# Mutating an antibody Fv against an archaeal KH domain protein

The target is a KH domain-containing protein from Candidatus Bathyarchaeota archaeon.

Target sequence: MERVVNVVREVAYAIVGPNKVKVEHSEGNQTLLITLRAVDRKSAGLLIGKNGRIISAIRVIAQVVGQSVNRTMKVVVEVFTEGNRA

Starting Fv, numbered sequentially along each chain: VH: EVKLEESGGGLVQAGGSMKLSCVASGFNFRDYLFNWVRQSPEKGLEWVAEIGDKMFGYATHYAESVKGRFSISRDDSRSTVYLQMNNLRAEDTGIYYCTRRSFYSPFRNTYWGQGTSVTVSS VL: DIVLTQSPASLAVSPGQRATISCRPSESIDDNPDSFMNWFQQKPGQPPKLLIYASDFLKSGVPARFTGSGSGTDFSLNIHPMEEDDIAMYFCQQLGIGGMTFGGGTKLEIK

Backbone model:
């Protein structure tokens, strides 16, 4: 699971810069939640991308890497900026 | 405080039309996608339609059972979602809920309105 | 389209005992990174209330006696210990890009 978080972190850093996002994670039973805490709406928007294409690609990569570690692992990636975005 | 409040329901004859509204407050309406979900004793909870935000070109999606008869829309300046329902059938009877969704956290629907009741008489 | 088969349709459980509700998608949702299983509680006259998201994450403020589990085509909601406040309808939901699907519901009662 450190591998999954590390991959997502490096991708997020490449997109917005390491000073523009904090990467956190939380573990459930067979699920890993990765939170990309963007410092502002512009950085969150870059992580999402037009029509959600960037965040969708990040989610695909995270899932593939997660299943290489644990075949039944589900990886969930969310973006956070001011307030709860649920 | 996040709030979603549906209105516009009531009694309508089969073949008729009705327009529902969902007024939102307590959050930046423009950043969210919205869905209508209906509920009846016969079918339980049933997804009806979704409308995207500006980032997604305000794309709309419909359940097969309502395609061609229902139209979802939004007015960002009024923080309101609409559902125009035409050629209504008895099976459209139910409580219609408005719920929001975000691509920031696309895996849950946390906030729902109280619902508005629609009864289609035959 | 994914169909969710929820069982049982009705369940009566004594206080303090365990209630288990099953939800089975018609195809595995693990292979789709944009497809998630959620659980809702609904009491009479109220909208659905989110309990569990992404299979096993407990929504803030929901009691720890609710647990979600499963993967692929076999998901469950577990309530232990059962309390009278838990009398309600329960629904699973598959949430994906461009839509969602619900299970048929389970009525949970006190035995």
């Amino acid at each position: 699971m450190e591998r999954v978080v590390n991959v997502v972190r490096e991708v997020a850093y490449a997109i917005v810069g390491p000073n523009k996002v904090k990467v956190e994670h939380s573990e459930g039973n067979q699920t890993l939640l990765i939170t990309l805490r963007a410092v502002d709406r512009k950085s969150a928007g870059l992580l999402i991308g037009k029509n959600g294409r960037i965040i969708s690609a990040i989610r695909v990569i995270a899932q593939v890497v997660g299943q290489s570690v644990n075949r039944t692992m589900k990886v969930v990636v969310e973006v956070f900026t001011e307030g709860n975005r649920a | 405080e996040v709030k979603l409040e549906e209105s516009g329901g009531g009694l309508v004859q089969a073949g008729g039309s009705m327009k529902l509204s969902c007024v939102a407050s307590g959050f930046n309406f423009r950043d969210y996608l919205f869905n209508w979900v209906r509920q009846s004793p016969e079918k339980g909870l049933e997804w009806v339609a979704e409308i995207g935000d500006k980032m997604f070109g305000y794309a709309t999606h419909y359940a097969e059972s309502v395609k061609g008869r229902f139209s979802i829309s939004r007015d960002d300046s009024r923080s309101t979602v609409y559902l125009q329902m035409n050629n209504l059938r008895a099976e459209d009877t139910g409580i219609y809920y408005c719920t929001r969704r975000s691509f920031y956290s696309p895996f849950r629907n946390t906030y729902w309105g109280q619902g508005t009741s629609v009864t289609v008489s035959s | 389209d994914i169909v969710l088969t929820q069982s049982p349709a009705s369940l009566a459980v004594s206080p303090g005992q365990r209630a288990t509700i099953s939800c089975r998608p018609s195809e595995s949702i693990d292979d789709n990174p944009d497809s998630f299983m959620n659980w809702f509680q609904q009491k009479p006259g109220q909208p659905p209330k989110l309990l569990i998201y992404a299979s096993d994450f407990l929504k803030s403020g929901v009691p720890a006696r609710f647990t979600g589990s499963g993967s692929g085509t076999d998901f469950s909601l577990n309530i232990h210990p059962m309390e009278e406040d838990d009398i309600a309808m329960y629904f699973c939901q598959q949430l994906g890009i461009g839509g969602m699907t619900f299970g048929g519901g389970t009525k949970l009662e006190i035995k």

All structures and outcomes here are computed predictions, and no binding has been measured.

## 1. VH unchanged, VL position 29

Changing I to S at position 29 of VL is predicted to be harmless, and the starting design remains the current lead. In CDR-L1, VL positions 29 and 32 lose their backbone hydrogen bonds to target K74, which suggests that these bonds are dispensable.

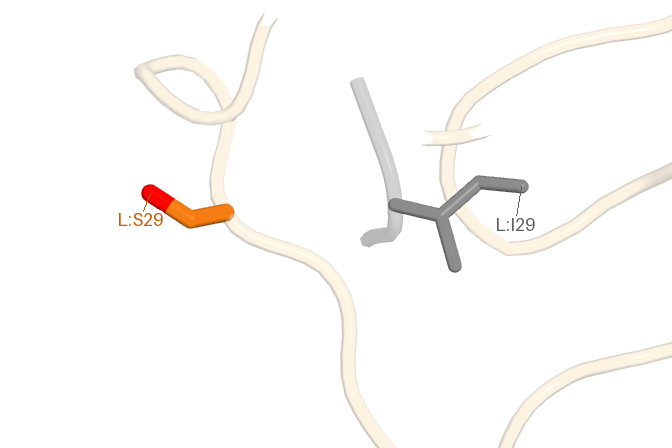
VL I to S at position 29, with the old binder overlaid on the new pose (old side chain gray, new orange; target residues are blue in close-ups, but none is near enough here). Only one of the repeated predictions is pictured each time, with dashes for its possible hydrogen bonds; only those that persist from model to model count as bonds in the text.

## 2. VH position 55

M to I at position 55 of VH leaves predicted binding about level and is not kept. The CDR-H2 methionine rests against target I48, whereas isoleucine only grazes I48, N51 and G52, at no evident cost.

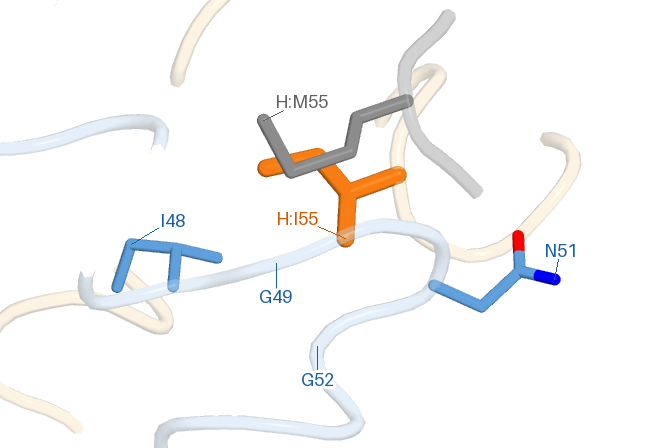
VH M to I at position 55, with target I48, G49, N51 and G52.

## 3. VH position 105

S to W at position 105 of VH ranks lower. This CDR-H3 serine hydrogen-bonds to target E78 and lies against A86. Tryptophan makes only glancing contacts, and neighboring VH P106 loses target R59, so the large ring probably fits poorly.

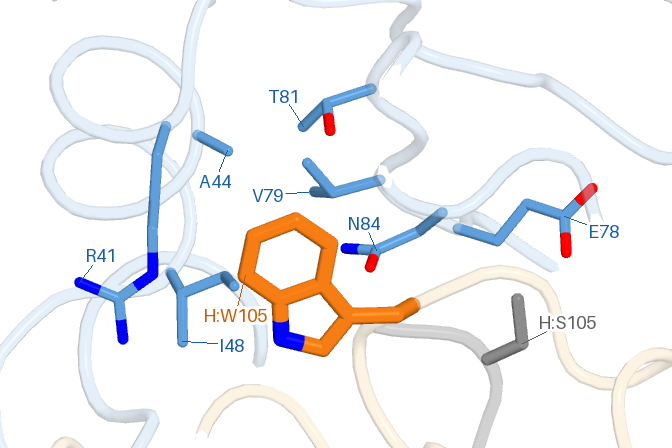
VH S to W at position 105, with target E78, V79, T81 and N84.

## 4. VH position 103 and VL position 56

With F to L at position 103 of VH and D to N at position 56 of VL, predicted binding is weaker. VH L103 lacks the former backbone hydrogen bond to target R59. In CDR-L2, VL N56 still bonds to target N29 and T31 but gives up Q30 and the packing against G28 and N29. Either mutation could be responsible.

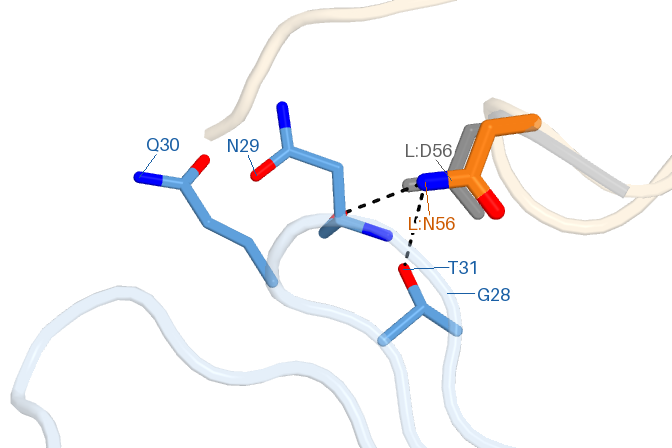
VL D to N at position 56, with target G28 through T31.

## 5. VH positions 56 and 105

Combining F to L at position 56 and S to P at position 105, both in VH, is predicted to be very harmful. In the current lead, VH F56 covers target N51 and G52, and VH S105 bonds to target E78. The mutant cannot be placed reliably, so its contacts offer no explanation.

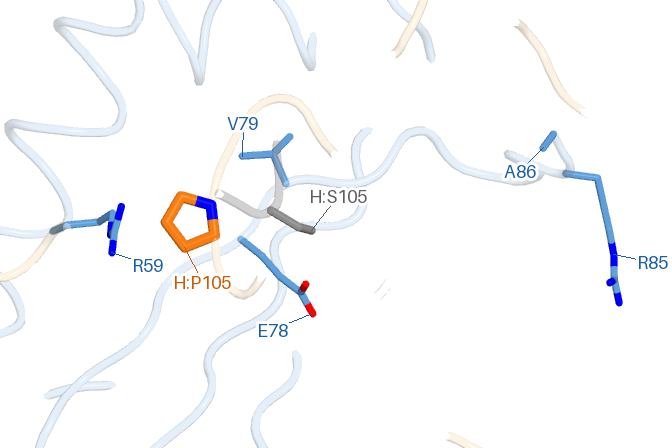
VH S to P at position 105, with target R59, E78, V79, R85 and A86.

## 6. VH position 104 and VL position 56

Y to P at position 104 of VH, with D to E at position 56 of VL, comes out ahead in the prediction and becomes the current lead. VH P104 retains contact with target A44 and V79, though the backbone bond to V79 goes. VL E56 keeps the aspartate's hydrogen bonds and also reaches the backbone of target T31. Longer reach or a stiffer CDR-H3 may help, but the effects are not separated.

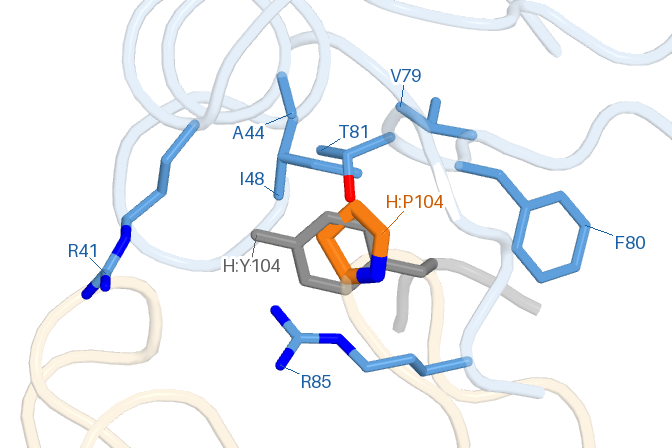
VH Y to P at position 104, with target residues including A44, I48 and V79.

## 7. VH position 32

Y to N at position 32 of VH makes little predicted difference and is not carried forward. This CDR-H1 residue trades a faint contact with target R85 for an equally faint one with N84, consistent with a peripheral role.

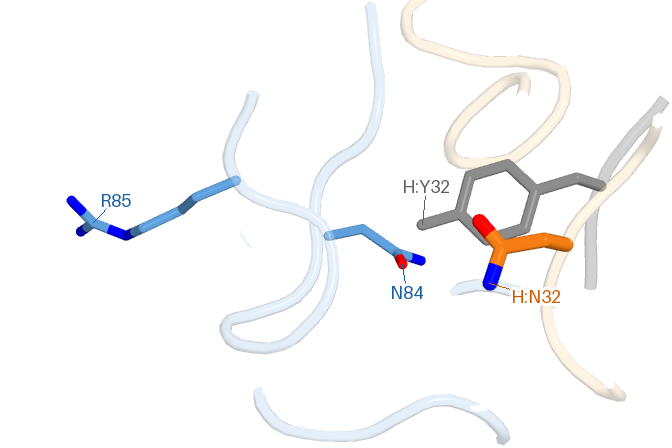
VH Y to N at position 32, with target N84 and R85.

## 8. VH position 55 and VL position 35

Together, M to L at position 55 of VH and S to A at position 35 of VL are predicted to boost binding, and both enter the current lead. VH L55 meets target I48, where methionine had shifted to G45, plausibly a better hydrophobic match. VL A35 preserves the backbone bond to target K74. Elsewhere, VH P104 gains a backbone bond with target V79. Neither mutation can take sole credit.

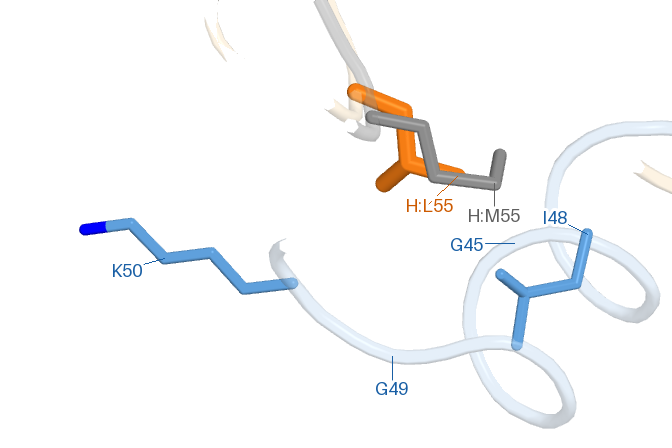
VH M to L at position 55, with target G45, I48, G49 and K50.

## 9. VL positions 34 and 56

A mutant with D to F at position 34 and E to F at position 56, both in VL, ranks far lower. VL D34 bonds to target S56 and forms a salt bridge with R59, while VL E56 bonds to the backbone of target N29 through T31. Phenyl rings cannot make these polar interactions, which may explain why no dependable pose emerges.

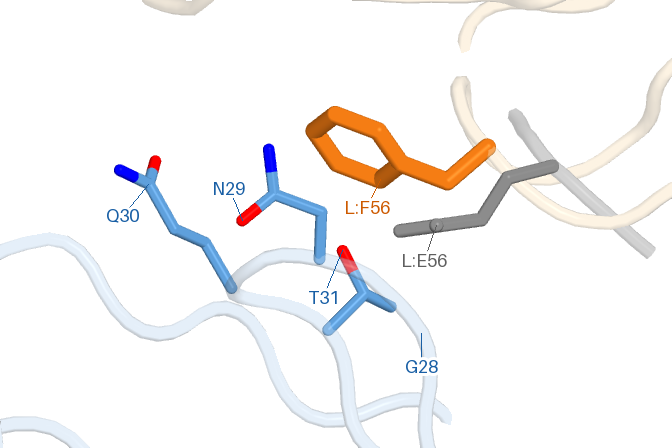
VL E to F at position 56, with target G28 through T31.

## 10. VH positions 57 and 105

In VH, G to F at position 57 plus S to K at position 105 is predicted to diminish binding. VH F57 finds no stable partner. VH K105 loses the serine's bond to target E78, and its backbone bonds to R59 instead. VH F103 also comes away from target G52 and I55, so a disturbed CDR-H3 is a possible cause.

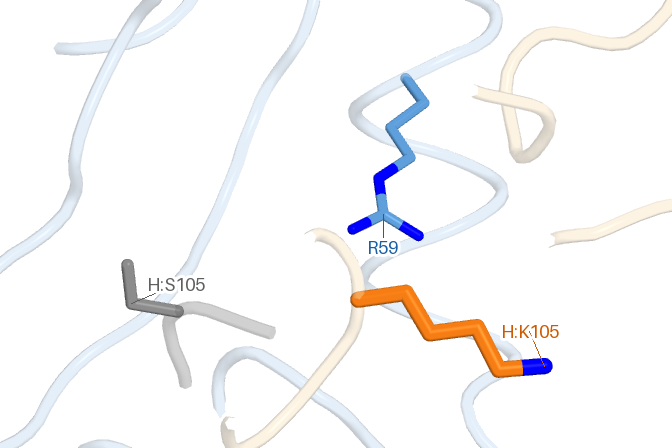
VH S to K at position 105, with target R59 and the old binder overlaid on the new pose.

## 11. VL position 30

D to E at position 30 of VL comes out behind in the prediction. The aspartate sits against target K74 and bonds through its backbone to Q63, whereas glutamate only brushes them. Since the charge is unchanged, the extra length is the likely problem.

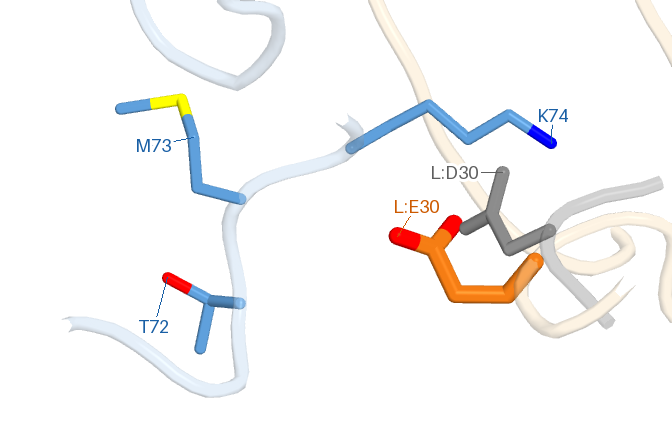
VL D to E at position 30, with target T72, M73 and K74.

## 12. VH position 56 and VL position 57

After F to I at position 56 of VH and F to H at position 57 of VL, predicted binding is much weaker. VH I56 scarcely reaches target N51 and loses G52. VL H57 bonds to target T31 and retains L33, but leaves S26 and G28. Both sites lose coverage of a glycine-containing surface, which probably suits a broad ring.

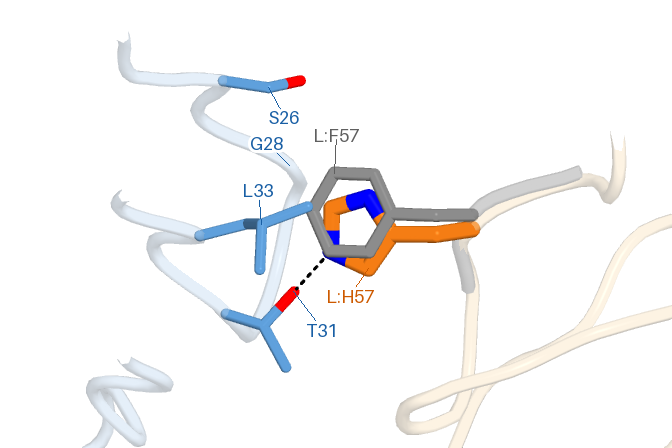
VL F to H at position 57, with target S26, G28, T31 and L33.

## 13. VL positions 34 and 57

Pairing D to A at position 34 with F to M at position 57, both in VL, is predicted to be strongly harmful. The mutations remove the acid that pairs with target R59 and the ring that spans target S26, G28, T31 and L33. The resulting pose is too uncertain to show which loss matters more.

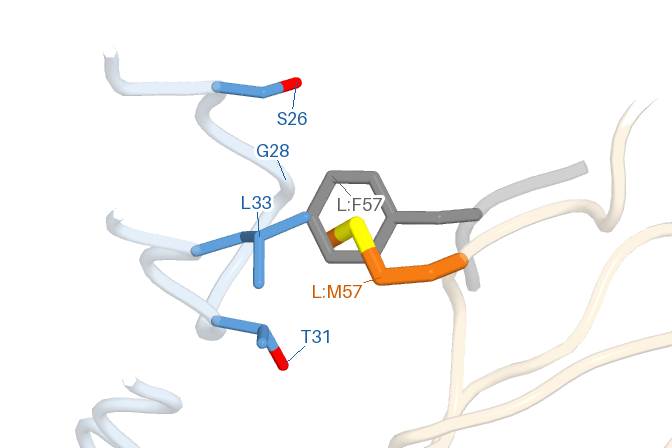
VL F to M at position 57, with target S26, G28, T31 and L33.

## 14. VH position 104 and VL position 35

P to V at position 104 of VH, with A to L at position 35 of VL, ranks below the current lead. Both positions keep their contacts, and VH V104 adds a backbone bond to target R59. VL D30 no longer rests against target K74, but otherwise the contacts do not explain the decline.

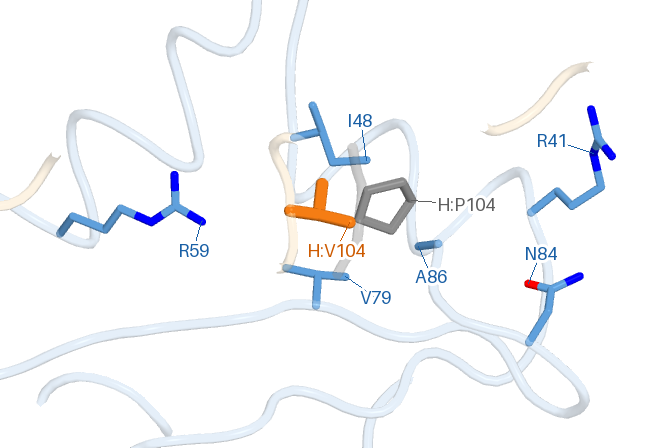
VH P to V at position 104, with target residues including I48, R59 and V79.

## 15. VH position 107

F to L at position 107 of VH is predicted to be harmless but is not adopted. Leucine stays against target E78 and loses V76. Nearby, VH F103 loses packing while VH P104 picks up target A44 and F80, so the changes may cancel.

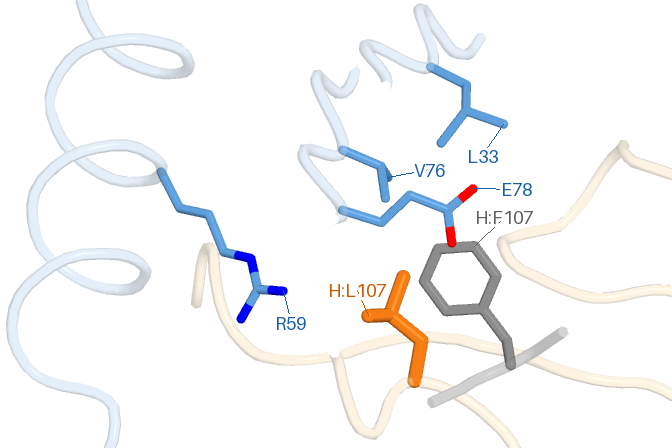
VH F to L at position 107, with target L33, R59, V76 and E78.

## 16. VL position 57, tyrosine

F to Y at position 57 of VL is predicted to be harmful. Tyrosine adds hydrogen bonds to the backbone of target S26, G28 and T31 but surrenders the packing against S26 and G28. The new bonds apparently do not compensate.

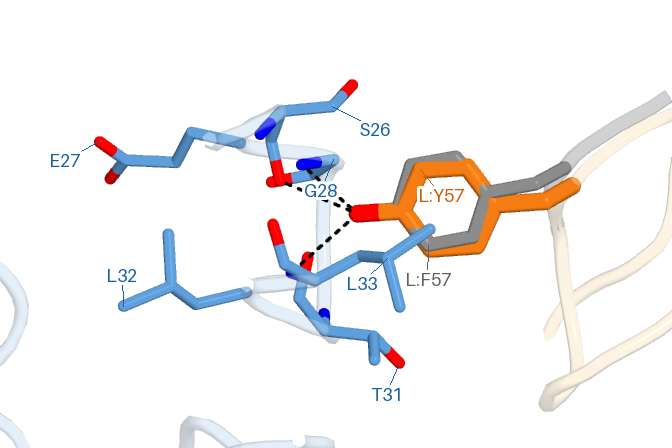
VL F to Y at position 57, with target S26 through G28 and T31 through L33.

## 17. VL position 57, tryptophan

F to W at position 57 of VL is predicted to be helpful and joins the current lead. Tryptophan keeps the packing against target S26, G28 and L33, extends it to E27, and hydrogen-bonds to T31. Unlike tyrosine, it adds bonding while still covering this patch, a likely reason for the difference.

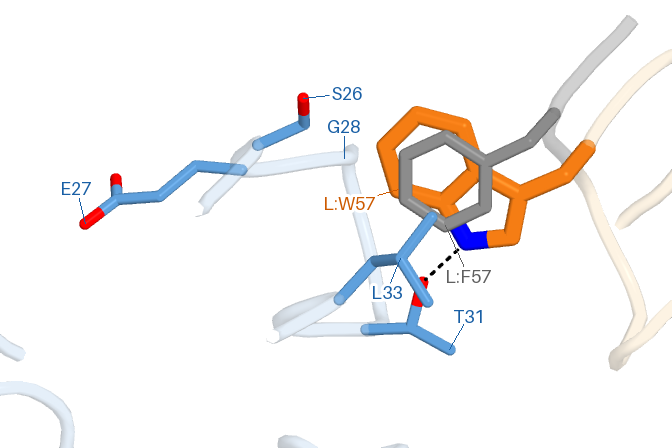
VL F to W at position 57, with target S26, E27, G28, T31 and L33.

## 18. VL positions 34 and 97

In VL, D to N at position 34 with I to E at position 97 gives weaker predicted binding. VL N34 replaces the salt bridge to target R59 with a hydrogen bond and loses its bond to S56. Position 97, in CDR-L3, has no lasting target contact before or after. The charge lost at position 34 is the likelier cause, though it is not isolated.

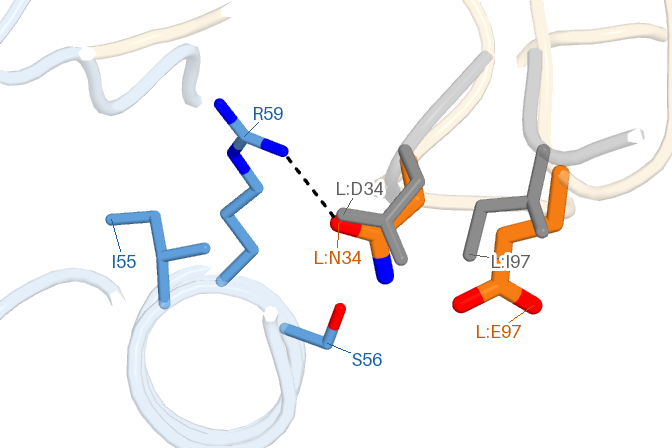
VL D to N at position 34 and I to E at position 97, with target I55, S56 and R59.

## The resulting design

Mutant 17 is the best overall and ranks far above the start in the prediction. It carries L55 and P104 in VH, and A35, E56 and W57 in VL.

Final sequence: VH: EVKLEESGGGLVQAGGSMKLSCVASGFNFRDYLFNWVRQSPEKGLEWVAEIGDKLFGYATHYAESVKGRFSISRDDSRSTVYLQMNNLRAEDTGIYYCTRRSFPSPFRNTYWGQGTSVTVSS VL: DIVLTQSPASLAVSPGQRATISCRPSESIDDNPDAFMNWFQQKPGQPPKLLIYASEWLKSGVPARFTGSGSGTDFSLNIHPMEEDDIAMYFCQQLGIGGMTFGGGTKLEIK

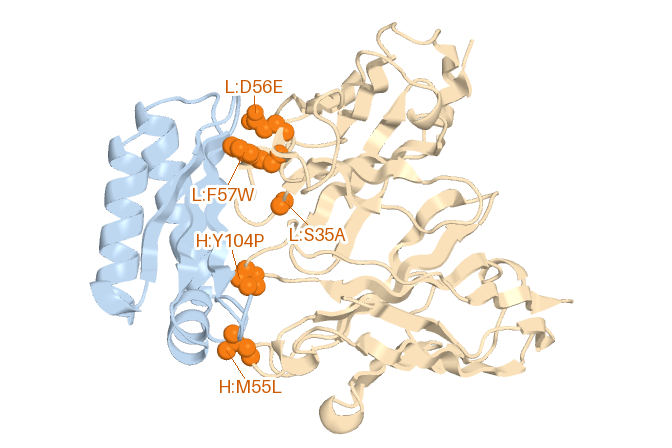
The final complex, with the target pale blue, the binder pale orange and the mutated side chains as orange spheres.

## What this target wants from a binder

In VL, the predictions favor a broad aromatic ring at position 57, over target S26 through G28 and L33. Tryptophan there is the only gain traced to a single mutation. They also favor acids of suitable length: glutamate at 56 for the backbone of target N29 through T31, aspartate at 34 for target S56 and R59, and aspartate at 30 for target K74. A small residue appears to suit VL position 35, which bonds through its backbone.

In VH, the favored design sets hydrophobic L55, F56 and F103 along the target stretch from I48 to I55. Compact VH P104 and S105 meet target V79, while VH D31 and R108 form salt bridges with target R41 and E78, respectively. VH positions 32 and 107 and VL position 29 tolerate the mutations tried.

The predictions argue against bulk at VH position 105, a longer acid at VL position 30 and tyrosine at VL position 57. Removing the acids at VL positions 34 and 56 or the rings at VH positions 56 and 103 also looks unfavorable, although that evidence comes only from paired mutations.